# Nanobody substitutions against transcription factor E

The target is the HTH TFE/IIEalpha-type domain of transcription factor E from *Pyrobaculum arsenaticum*.

Target sequence: MKDAYLYVVEKSVAWEFDSPEYGRLARKIVELLYERKEDLTDDRIAILLNISTAETRRILQYLMKLNLIGVRKKTTEDYRIEYAWYVDDEIIR

Starting nanobody, numbered sequentially along the chain: EVQLVESGGGLVQPGGSLRLSCAASGFTSSINLMGWFRQAPGQEREFVALIFWRGGSTDYSDSARGRFTISRDNAKNTVYLQMNSLKPEDTGVYFCAALADRVNPDSLSGLYWGQGTQVTVSS

Backbone model:
């Protein structure tokens, strides 16, 4: 994982939400997504990191605005729309 | 096309000073932050300093604090790094970084890098 990318994620989120804790959570979220190499929903991320879905969604939406995280729209077999998040090598560059 | 162009690197004796510049061009959206990272041979790129474009808040690595000053010129989309009291351990390639709000649709990342400028602190 690129240390520079992690630093930018942590500091930009901490600054936006005036919360060093949100910055640290953002870092954990992107680390999780990069290491697992699979797309995860906001609910799944929240469970794996033992944090609220509301916090997770705020951070994910902000990172998406800055193109520091990727999102993939999926239609489930029961025709519901689901959003899954990812971090890959193209985003980190 | 987004470009970050660094300048101001060079060879300087210990205790000397250098001023780095990084000019940003080609952004279709506003800049969120700009900053400096450095890389010594055989090392990973490490944080030096950053400045948030809105409000002008700054942050420094422990090694930079008290010796380096980051500043900006909003009209020129340019960030500066004033480096004083330079030490041999400051030697490396200094890279400019920029994070854009709402990047170009063709970009895969909001984080952009310059090509780097060499700083050498040696007797």
């Amino acid at each position: 994982m690129k240390d520079a990318y992690l630093y930018v994620v942590e500091k930009s989120v901490a600054w936006e939400f005036d919360s060093p804790e949100y910055g640290r959570l953002a870092r954990k979220i992107v680390e999780l997504l990069y290491e697992r190499k699979e797309d995860l929903t906001d609910d799944r991320i929240a469970i794996l990191l033992n944090i609220s879905t509301a916090e997770t969604r705020r951070i994910l939406q902000y990172l998406m605005k800055l193109n520091l995280i990727g999102v993939r729209k999926k239609t489930t077999e029961d025709y519901r729309i689901e959003y899954a998040w990812y971090v890959d090598d193209e985003i980190i560059r | 096309e987004v470009q970050l162009v660094e300048s101001g690197g060079g060879l300087v004796q210990p205790g000397g000073s250098l001023r780095l510049s990084c000019a940003a061009s080609g952004f279709t959206s506003s800049i969120n932050l700009m900053g400096w990272f450095r890389q010594a041979p055989g090392q990973e790129r490490e944080f030096v300093a950053l400045i948030f474009w809105r409000g002008g808040s700054t942050d420094y690595s422990d090694s930079a604090r008290g010796r380096f000053t980051i500043s900006r010129d909003n009209a020129k989309n340019t960030v500066y790094l004033q480096m004083n009291s330079l030490k041999p351990e400051d030697t490396g390639v200094y890279f400019c970084a920029a994070l854009a709000d709402r990047v170009n649709p063709d970009s895969l990342s909001g984080l952009y890098w310059g090509q780097g400028t060499q700083v050498t602190v040696s007797s």

None of these binders has been made or tested, so all structures and binding effects are predictions.

## 1. Gly110Ile

Gly110, in the binder's CDR3 loop, forms a backbone-to-backbone hydrogen bond with target Asn67. Is Gly110Ile likely to harm binding?

Yes, the predicted harm is large, and the starting design remains the incumbent, the best so far. The variant cannot be placed reliably on the target. A branched side chain may not fit here, or may prevent a backbone shape that glycine allows.

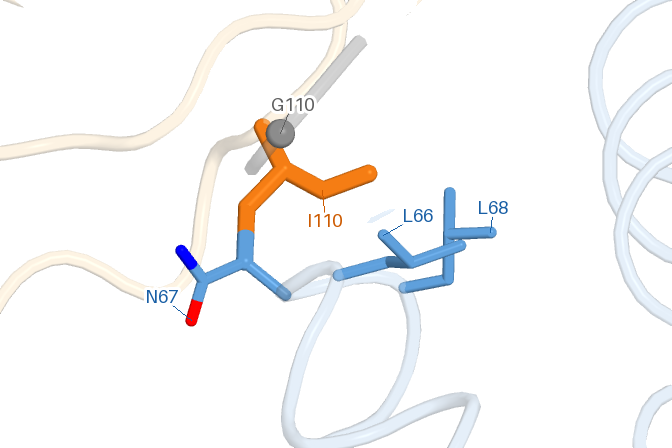
Gly110Ile beside target Leu66, Asn67 and Leu68, with the old residue in gray, the new in orange and the target's in blue. Here and below, any dashes link polar atoms that lie close in one sampled model; a bond that most other predictions lack is treated as absent in the text.

## 2. Ala100Ile

Ala100 in CDR3 only grazes target Leu66. Ala100Ile: keep or toss, binding-wise?

Keep; predicted binding improves, and this variant becomes the incumbent. Isoleucine also just grazes Leu66, but neighboring binder Asp101 now packs against it. The benefit may be indirect, through the way the loop sits.

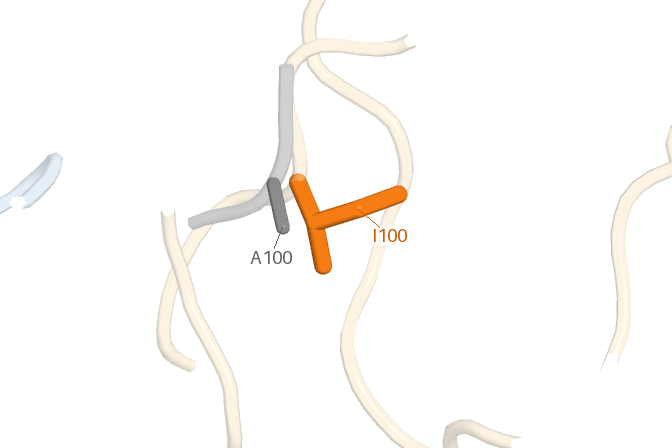
Ala100Ile, with no target residue near enough to be drawn.

## 3. Arg102Asn

The incumbent's Arg102 lightly touches target Met64, Lys65 and Asn67. You need a binder at least as good as the incumbent: does Arg102Asn clear that bar?

No, it is predicted to fall short. Asparagine makes a hydrogen bond to target Asn67, so the contacts do not explain the decline. A new hydrogen bond need not mean a better design.

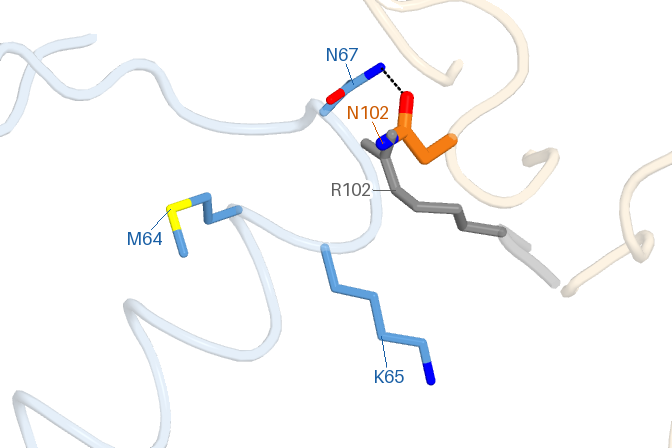
Arg102Asn with target Met64, Lys65 and Asn67.

## 4. Asp59His

Asp59 in CDR2 forms a hydrogen bond with Tyr7 and a salt bridge with Lys11, both on a target helix. Is Asp59His likely to be harmful to binding?

Probably yes, though the prediction leaves some doubt. Histidine makes neither interaction and only brushes Tyr7, while binder Arg45 comes near the like-charged target Arg93. New CDR3 contacts with target Met64 and Lys65 apparently fail to compensate.

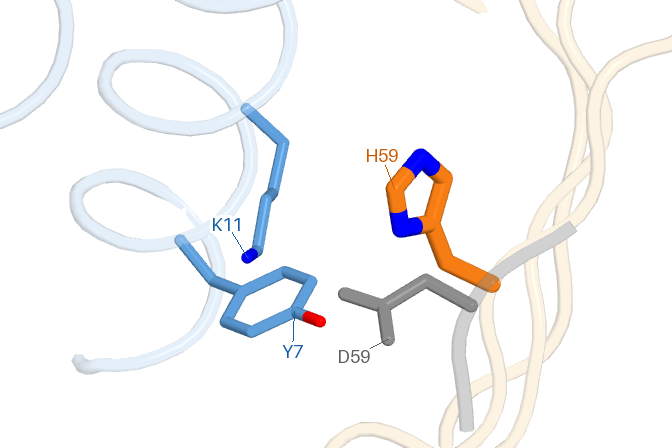
Asp59His with target Tyr7 and Lys11.

## 5. Arg54Ile

Arg54 in CDR2 makes only glancing contact with target Trp15. For binding, is Arg54Ile one to keep or toss?

Either; predicted binding is about the same, so the incumbent stays. Isoleucine does pack on the tryptophan, a reasonable partner for a nonpolar side chain, but the contact seems to add little.

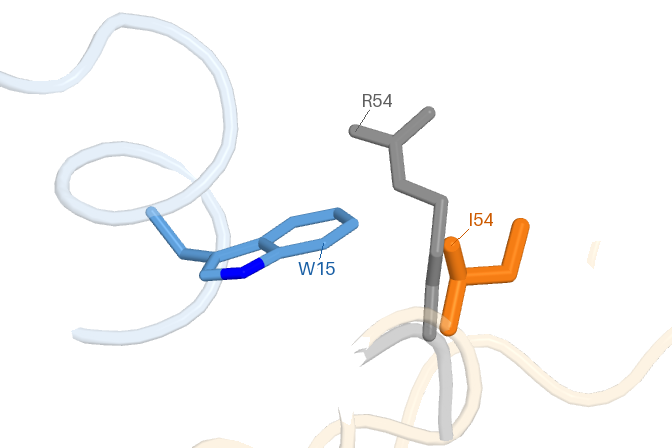
Arg54Ile beside target Trp15.

## 6. Leu99Trp

Leu99 in CDR3 rests against target Leu66 and Leu68. Does the Leu99Trp variant at least match the incumbent?

No, it is predicted to fall far short. No dependable bound arrangement emerges, so its contacts are unknown. Both side chains are hydrophobic, which suggests that tryptophan's rigid double ring is too large for the space.

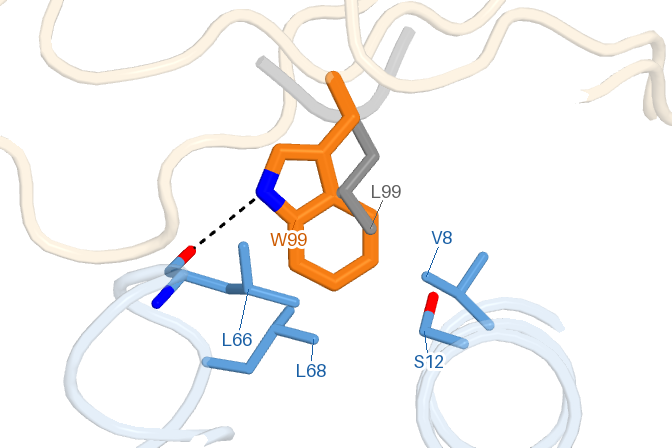
Leu99Trp among target Val8, Ser12, Leu66 and Leu68.

## 7. Leu50Tyr and Arg54Tyr

In CDR2, Leu50 lies against target Tyr7 and Lys11, while Arg54 skims target Trp15. Are Leu50Tyr and Arg54Tyr together likely to harm binding?

Yes, they are likely very harmful, and the modelled complex is too uncertain to read. Crowding at the already packed position 50 is plausible, particularly as position 54 tolerates isoleucine, but neither tyrosine is tried alone.

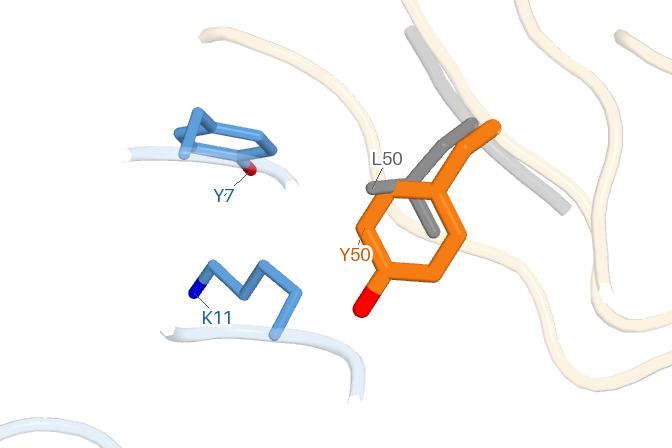
Leu50Tyr with target Tyr7 and Lys11.

## 8. Asp59Glu and Leu111Phe

Binder Asp59 bonds to target Tyr7 and Lys11, and Leu111 in CDR3 packs against target Val8. Asp59Glu with Leu111Phe: keep or toss?

Toss; computed binding is far worse. Glutamate lies against Lys11 without the salt bridge or the hydrogen bond to Tyr7, and phenylalanine contacts target Ala4 and Val8. Binder Arg54 gains a salt bridge to target Glu16, but packing on target Ser12 and Leu66 is reduced. The longer acid may put its charge in the wrong place, although either substitution could be responsible.

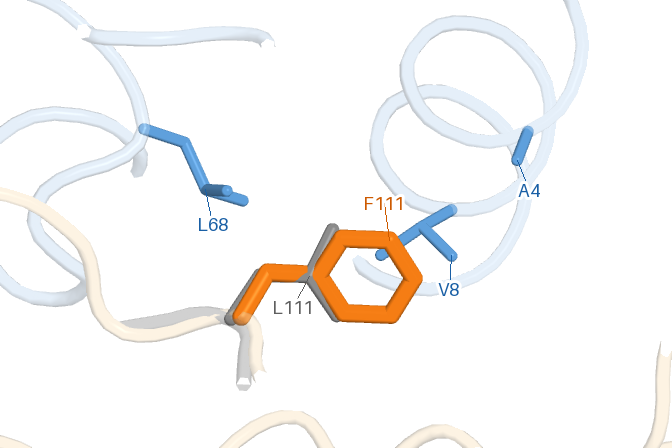
Leu111Phe with target Ala4, Val8 and Leu68.

## 9. Asp101Phe

Asp101 in CDR3 forms a salt bridge with target Lys65 and leans on target Leu66. Is the Asp101Phe variant at least as good as the incumbent?

Yes, it is predicted to surpass the incumbent, and takes its place. Phenylalanine packs on both Lys65 and Leu66. Binder Leu99 now reaches target Val8, and binder Arg102 gains a backbone hydrogen bond with Lys65 and packing on target Asn67. Covering leucine and the hydrocarbon stem of lysine is probably worth more here than a salt bridge that competes with water.

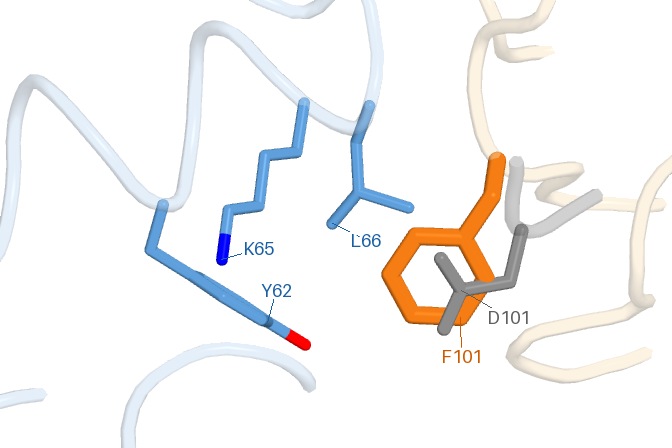
Asp101Phe with target Tyr62, Lys65 and Leu66.

## 10. Ile100Met and Phe101Asp

Binder Ile100 grazes target Leu66, and binder Phe101 covers target Lys65 and Leu66. Is combining Ile100Met with Phe101Asp likely to hurt binding?

Yes, it is likely harmful. Both new residues touch the target only lightly, and binder Asn32 and Gly110 lose hydrogen bonds to target Ser12 and Leu66, respectively. This fits the value of a ring at 101, though methionine may share the blame.

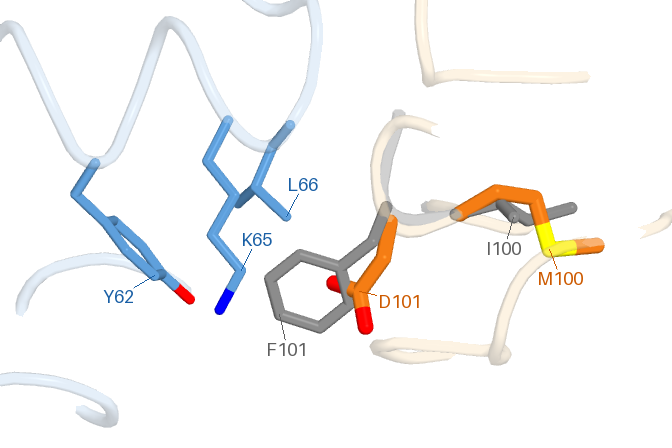
Ile100Met and Phe101Asp with target Tyr62, Lys65 and Leu66.

## 11. Arg102Gln and Leu111Phe

Binder Arg102 shares a backbone hydrogen bond with target Lys65, and both packs on and hydrogen-bonds to target Asn67. Binder Leu111 sits on target Val8. Arg102Gln with Leu111Phe: keep or toss, binding-wise?

Toss; predicted binding worsens. Glutamine retains the backbone bond and packing but drops the hydrogen bond to Asn67. Phenylalanine spreads over target Ala4, Val8 and Arg93, while binder Ser109 and Gly110 lose bonds to target Ile91 and Asn67. Both variants containing Leu111Phe decline, hinting that the ring displaces the loop, but neither isolates it.

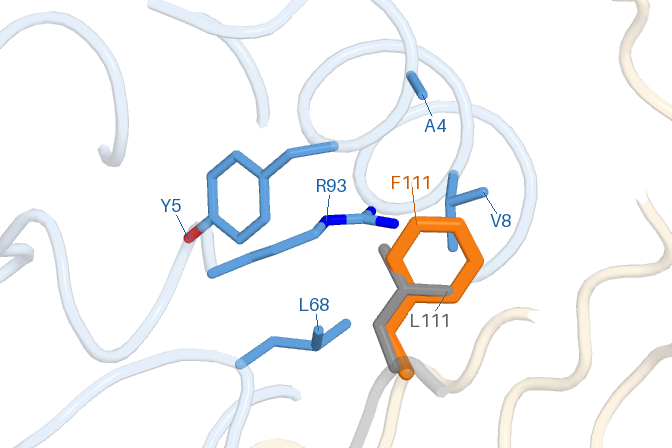
Leu111Phe among target Ala4, Tyr5, Val8, Leu68 and Arg93.

## 12. Tyr112Glu

Tyr112 in CDR3 has no consistent contact with the target. With the incumbent as the bar, does Tyr112Glu clear it?

No, it is expected to fall short. Glutamate finds no lasting partner either, yet contacts shift along the loop. Binder Arg102 and Ser107 gain some, while Ser109 releases target Ile91 and Gly110 loses its backbone bond with target Leu66. The tyrosine may help hold CDR3 in shape.

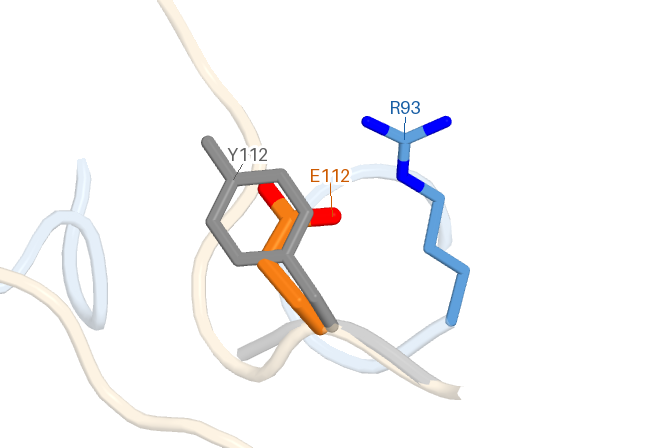
Tyr112Glu with target Arg93.

## 13. Asn32Gln

Asn32 in CDR1 hydrogen-bonds to target Ser12 and Tyr62 and packs against target Leu66. Is Asn32Gln likely to be harmful to binding?

Yes, likely harmful. Glutamine keeps the Tyr62 bond and reaches target Trp15, but gives up Ser12 and Leu66. Despite some gains elsewhere, binder Phe101 and Arg102 lose their hold on target Lys65. In these surroundings, the extra length may disturb CDR3.

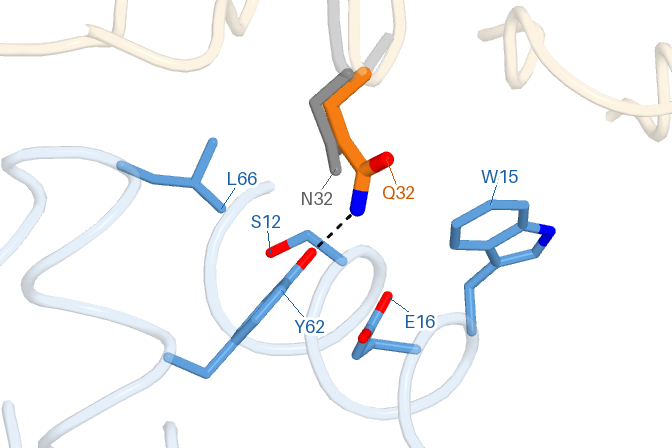
Asn32Gln with target Ser12, Trp15, Glu16, Tyr62 and Leu66.

## 14. Asn32Gln and Phe52Asn

Binder Asn32 contacts target Ser12, Tyr62 and Leu66, while Phe52 in CDR2 lies across target Lys11, Ser12 and Trp15. Asn32Gln with Phe52Asn: keep or toss?

Keep; predicted binding improves slightly, and both substitutions enter the incumbent. Gln32 bonds to Tyr62 and Asn52 packs on Trp15. Binder Leu33 now meets Ser12 and Trp15, and binder Leu50 also reaches Trp15, though a few contacts elsewhere are lost.

Since Asn32Gln alone is unfavorable, Phe52Asn makes the difference in this pairing. Removing the ring may leave room for glutamine and the two leucines. Its effect without Gln32 is unknown.

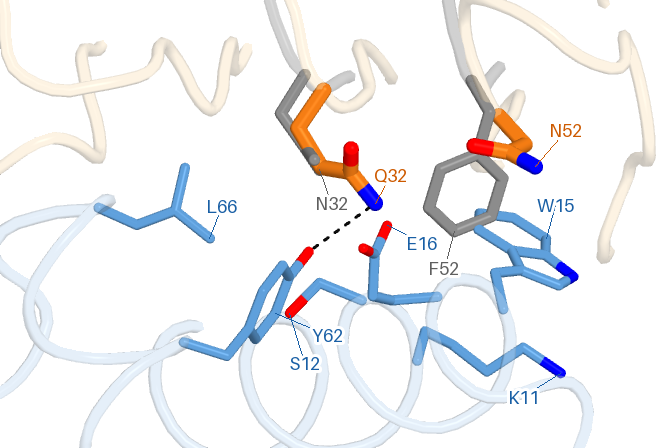
Asn32Gln and Phe52Asn with target Lys11, Ser12, Trp15, Glu16, Tyr62 and Leu66.

## 15. Phe101Leu

The incumbent's Phe101 now spans target Tyr62, Lys65 and Leu66. You need a binder at least as good: does Phe101Leu qualify?

No, its computed binding falls short. Leucine packs only on Lys65, and binder Gln32 and Asp59 lose their hydrogen bonds to target Tyr62 and Tyr7. Being hydrophobic seems insufficient here, as the patch appears to favor a broad, flat ring.

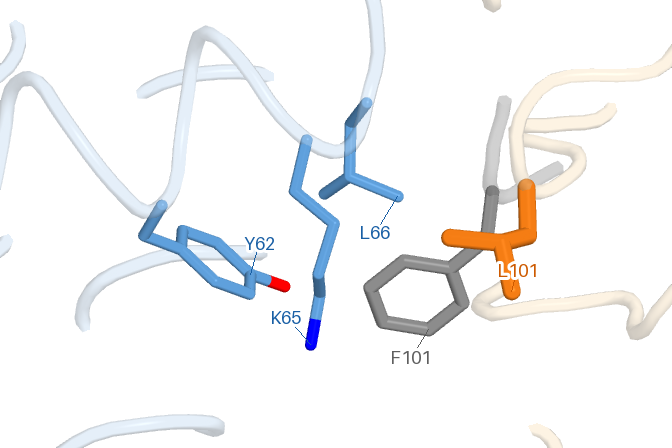
Phe101Leu with target Tyr62, Lys65 and Leu66.

## 16. Arg102Glu

Binder Arg102 hydrogen-bonds to the target backbone at Met64 and Lys65, and both bonds to and rests on target Asn67. Is Arg102Glu likely to harm binding?

Yes, harm is predicted. Glutamate merely brushes Lys65 and Asn67, and binder Gln32 and Phe101 lose their contacts with target Tyr62. A carboxylate cannot donate a hydrogen bond to a backbone carbonyl and may be repelled by it, which could unseat this stretch of CDR3.

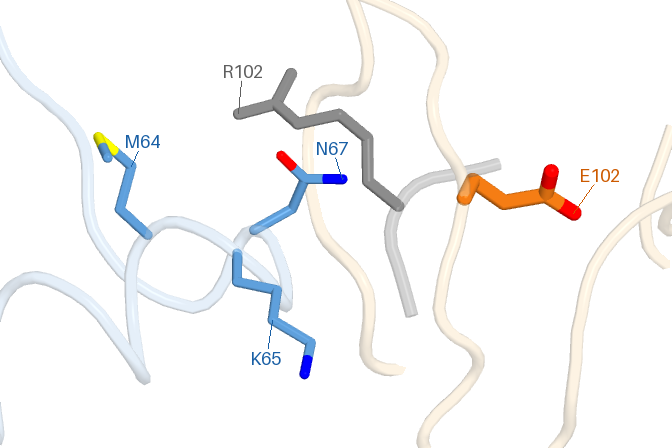
Arg102Glu with target Met64, Lys65 and Asn67.

## 17. Leu108Asn

Leu108 in CDR3 has only marginal contact with target Asn67, Glu90 and Ile91. Leu108Asn: keep or toss, binding-wise?

Either; predicted binding hardly changes, and the incumbent stays. Asparagine makes no persistent target contact, and gains and losses elsewhere seem to balance. The side chain at this position probably contributes little.

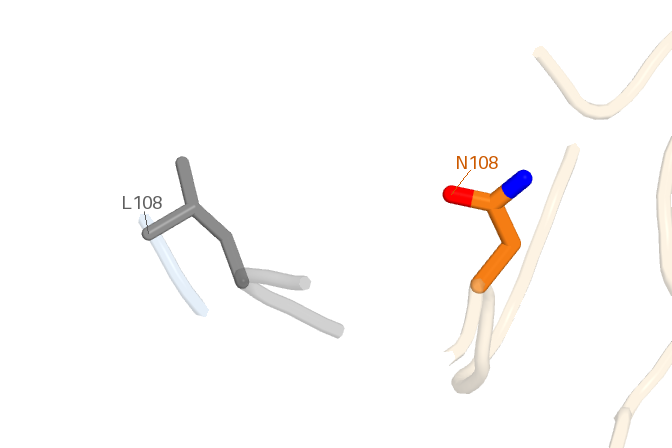
Leu108Asn, with the old binder overlaid on the new pose and no target residue near enough to be drawn.

## 18. Ser57Asp

Ser57 in CDR2 sits against target Trp15. Does the Ser57Asp variant meet the bar set by the incumbent?

Yes, it is predicted to match the incumbent, though it does not replace it. Aspartate preserves the Trp15 contact, while binder Ser109 adds packing on target Ile91 and binder Leu111 a backbone hydrogen bond to target Arg93. The new charge forms no salt bridge, which may be why it brings no advantage.

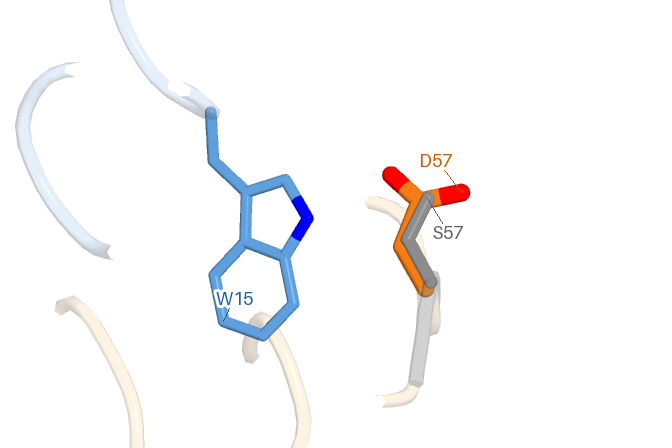
Ser57Asp beside target Trp15.

## 19. Ser57Gly and Arg102Gly

Binder Ser57 touches target Trp15, and binder Arg102 engages target Met64, Lys65 and Asn67. Are Ser57Gly and Arg102Gly together likely to harm binding?

No, they are likely neutral, and the incumbent stands. Gly57 only skims Trp15, while Gly102 retains just the backbone bond with Lys65. Unless the substitutions offset each other, neither side chain is essential. The declines with asparagine and glutamate at 102 may therefore reflect what those residues introduce more than the loss of arginine.

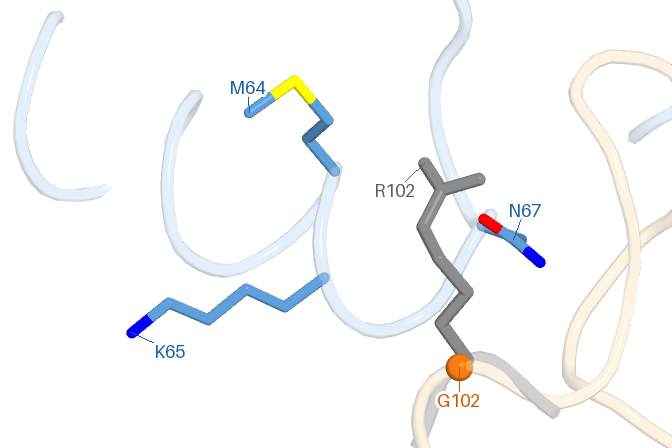
Arg102Gly with target Met64, Lys65 and Asn67.

## The final design

The best design carries Asn32Gln, Phe52Asn, Ala100Ile and Asp101Phe. It is predicted to bind far better than the starting nanobody, and its interface is modelled with confidence.

Final sequence: EVQLVESGGGLVQPGGSLRLSCAASGFTSSIQLMGWFRQAPGQEREFVALINWRGGSTDYSDSARGRFTISRDNAKNTVYLQMNSLKPEDTGVYFCAALIFRVNPDSLSGLYWGQGTQVTVSS

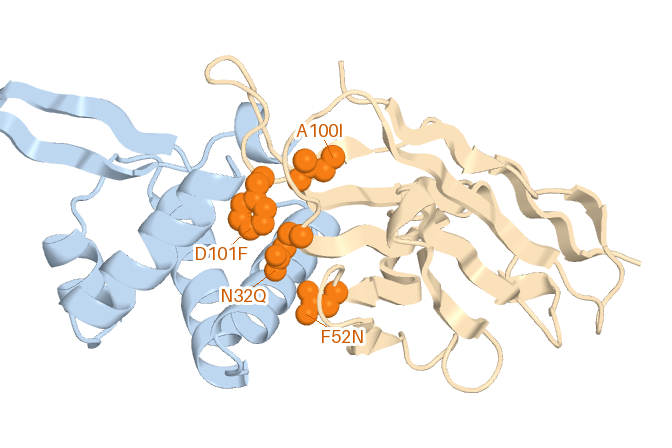
The final complex, with the target in pale blue, the binder in pale orange and the side chains that differ from the start as orange spheres.

## What this target wants from a binder

Around target Tyr62, Lys65 and Leu66, the predictions favor an aromatic ring at binder position 101, where phenylalanine beats aspartate and leucine. Beside it they favor isoleucine at 100, probably as indirect support, and a moderately sized leucine at 99 against target Val8, Leu66 and Leu68. Backbone hydrogen bonds from binder positions 102, 107 and 110 hold CDR3 along target residues 65 to 67.

On the helix bearing target Tyr7, Lys11 and Trp15, the favored binder offers a short acid, Asp59, and hydrophobic packing from Leu33 and Leu50. Its Gln32 is favored only alongside the small Asn52, and then slightly. Framework Phe37, Phe47 and Trp113 cover target Ala4, Tyr7 and Val8, though no variant probes them.

The predictions argue against isoleucine at binder position 110, tryptophan at 99, asparagine or glutamate at 102, and glutamate at 112. Larger rings at 50 and 111 are suspect, but appear only in paired substitutions. Positions 54, 57 and 108 each accept a single substitution with little predicted effect, making them the likeliest places to tolerate change.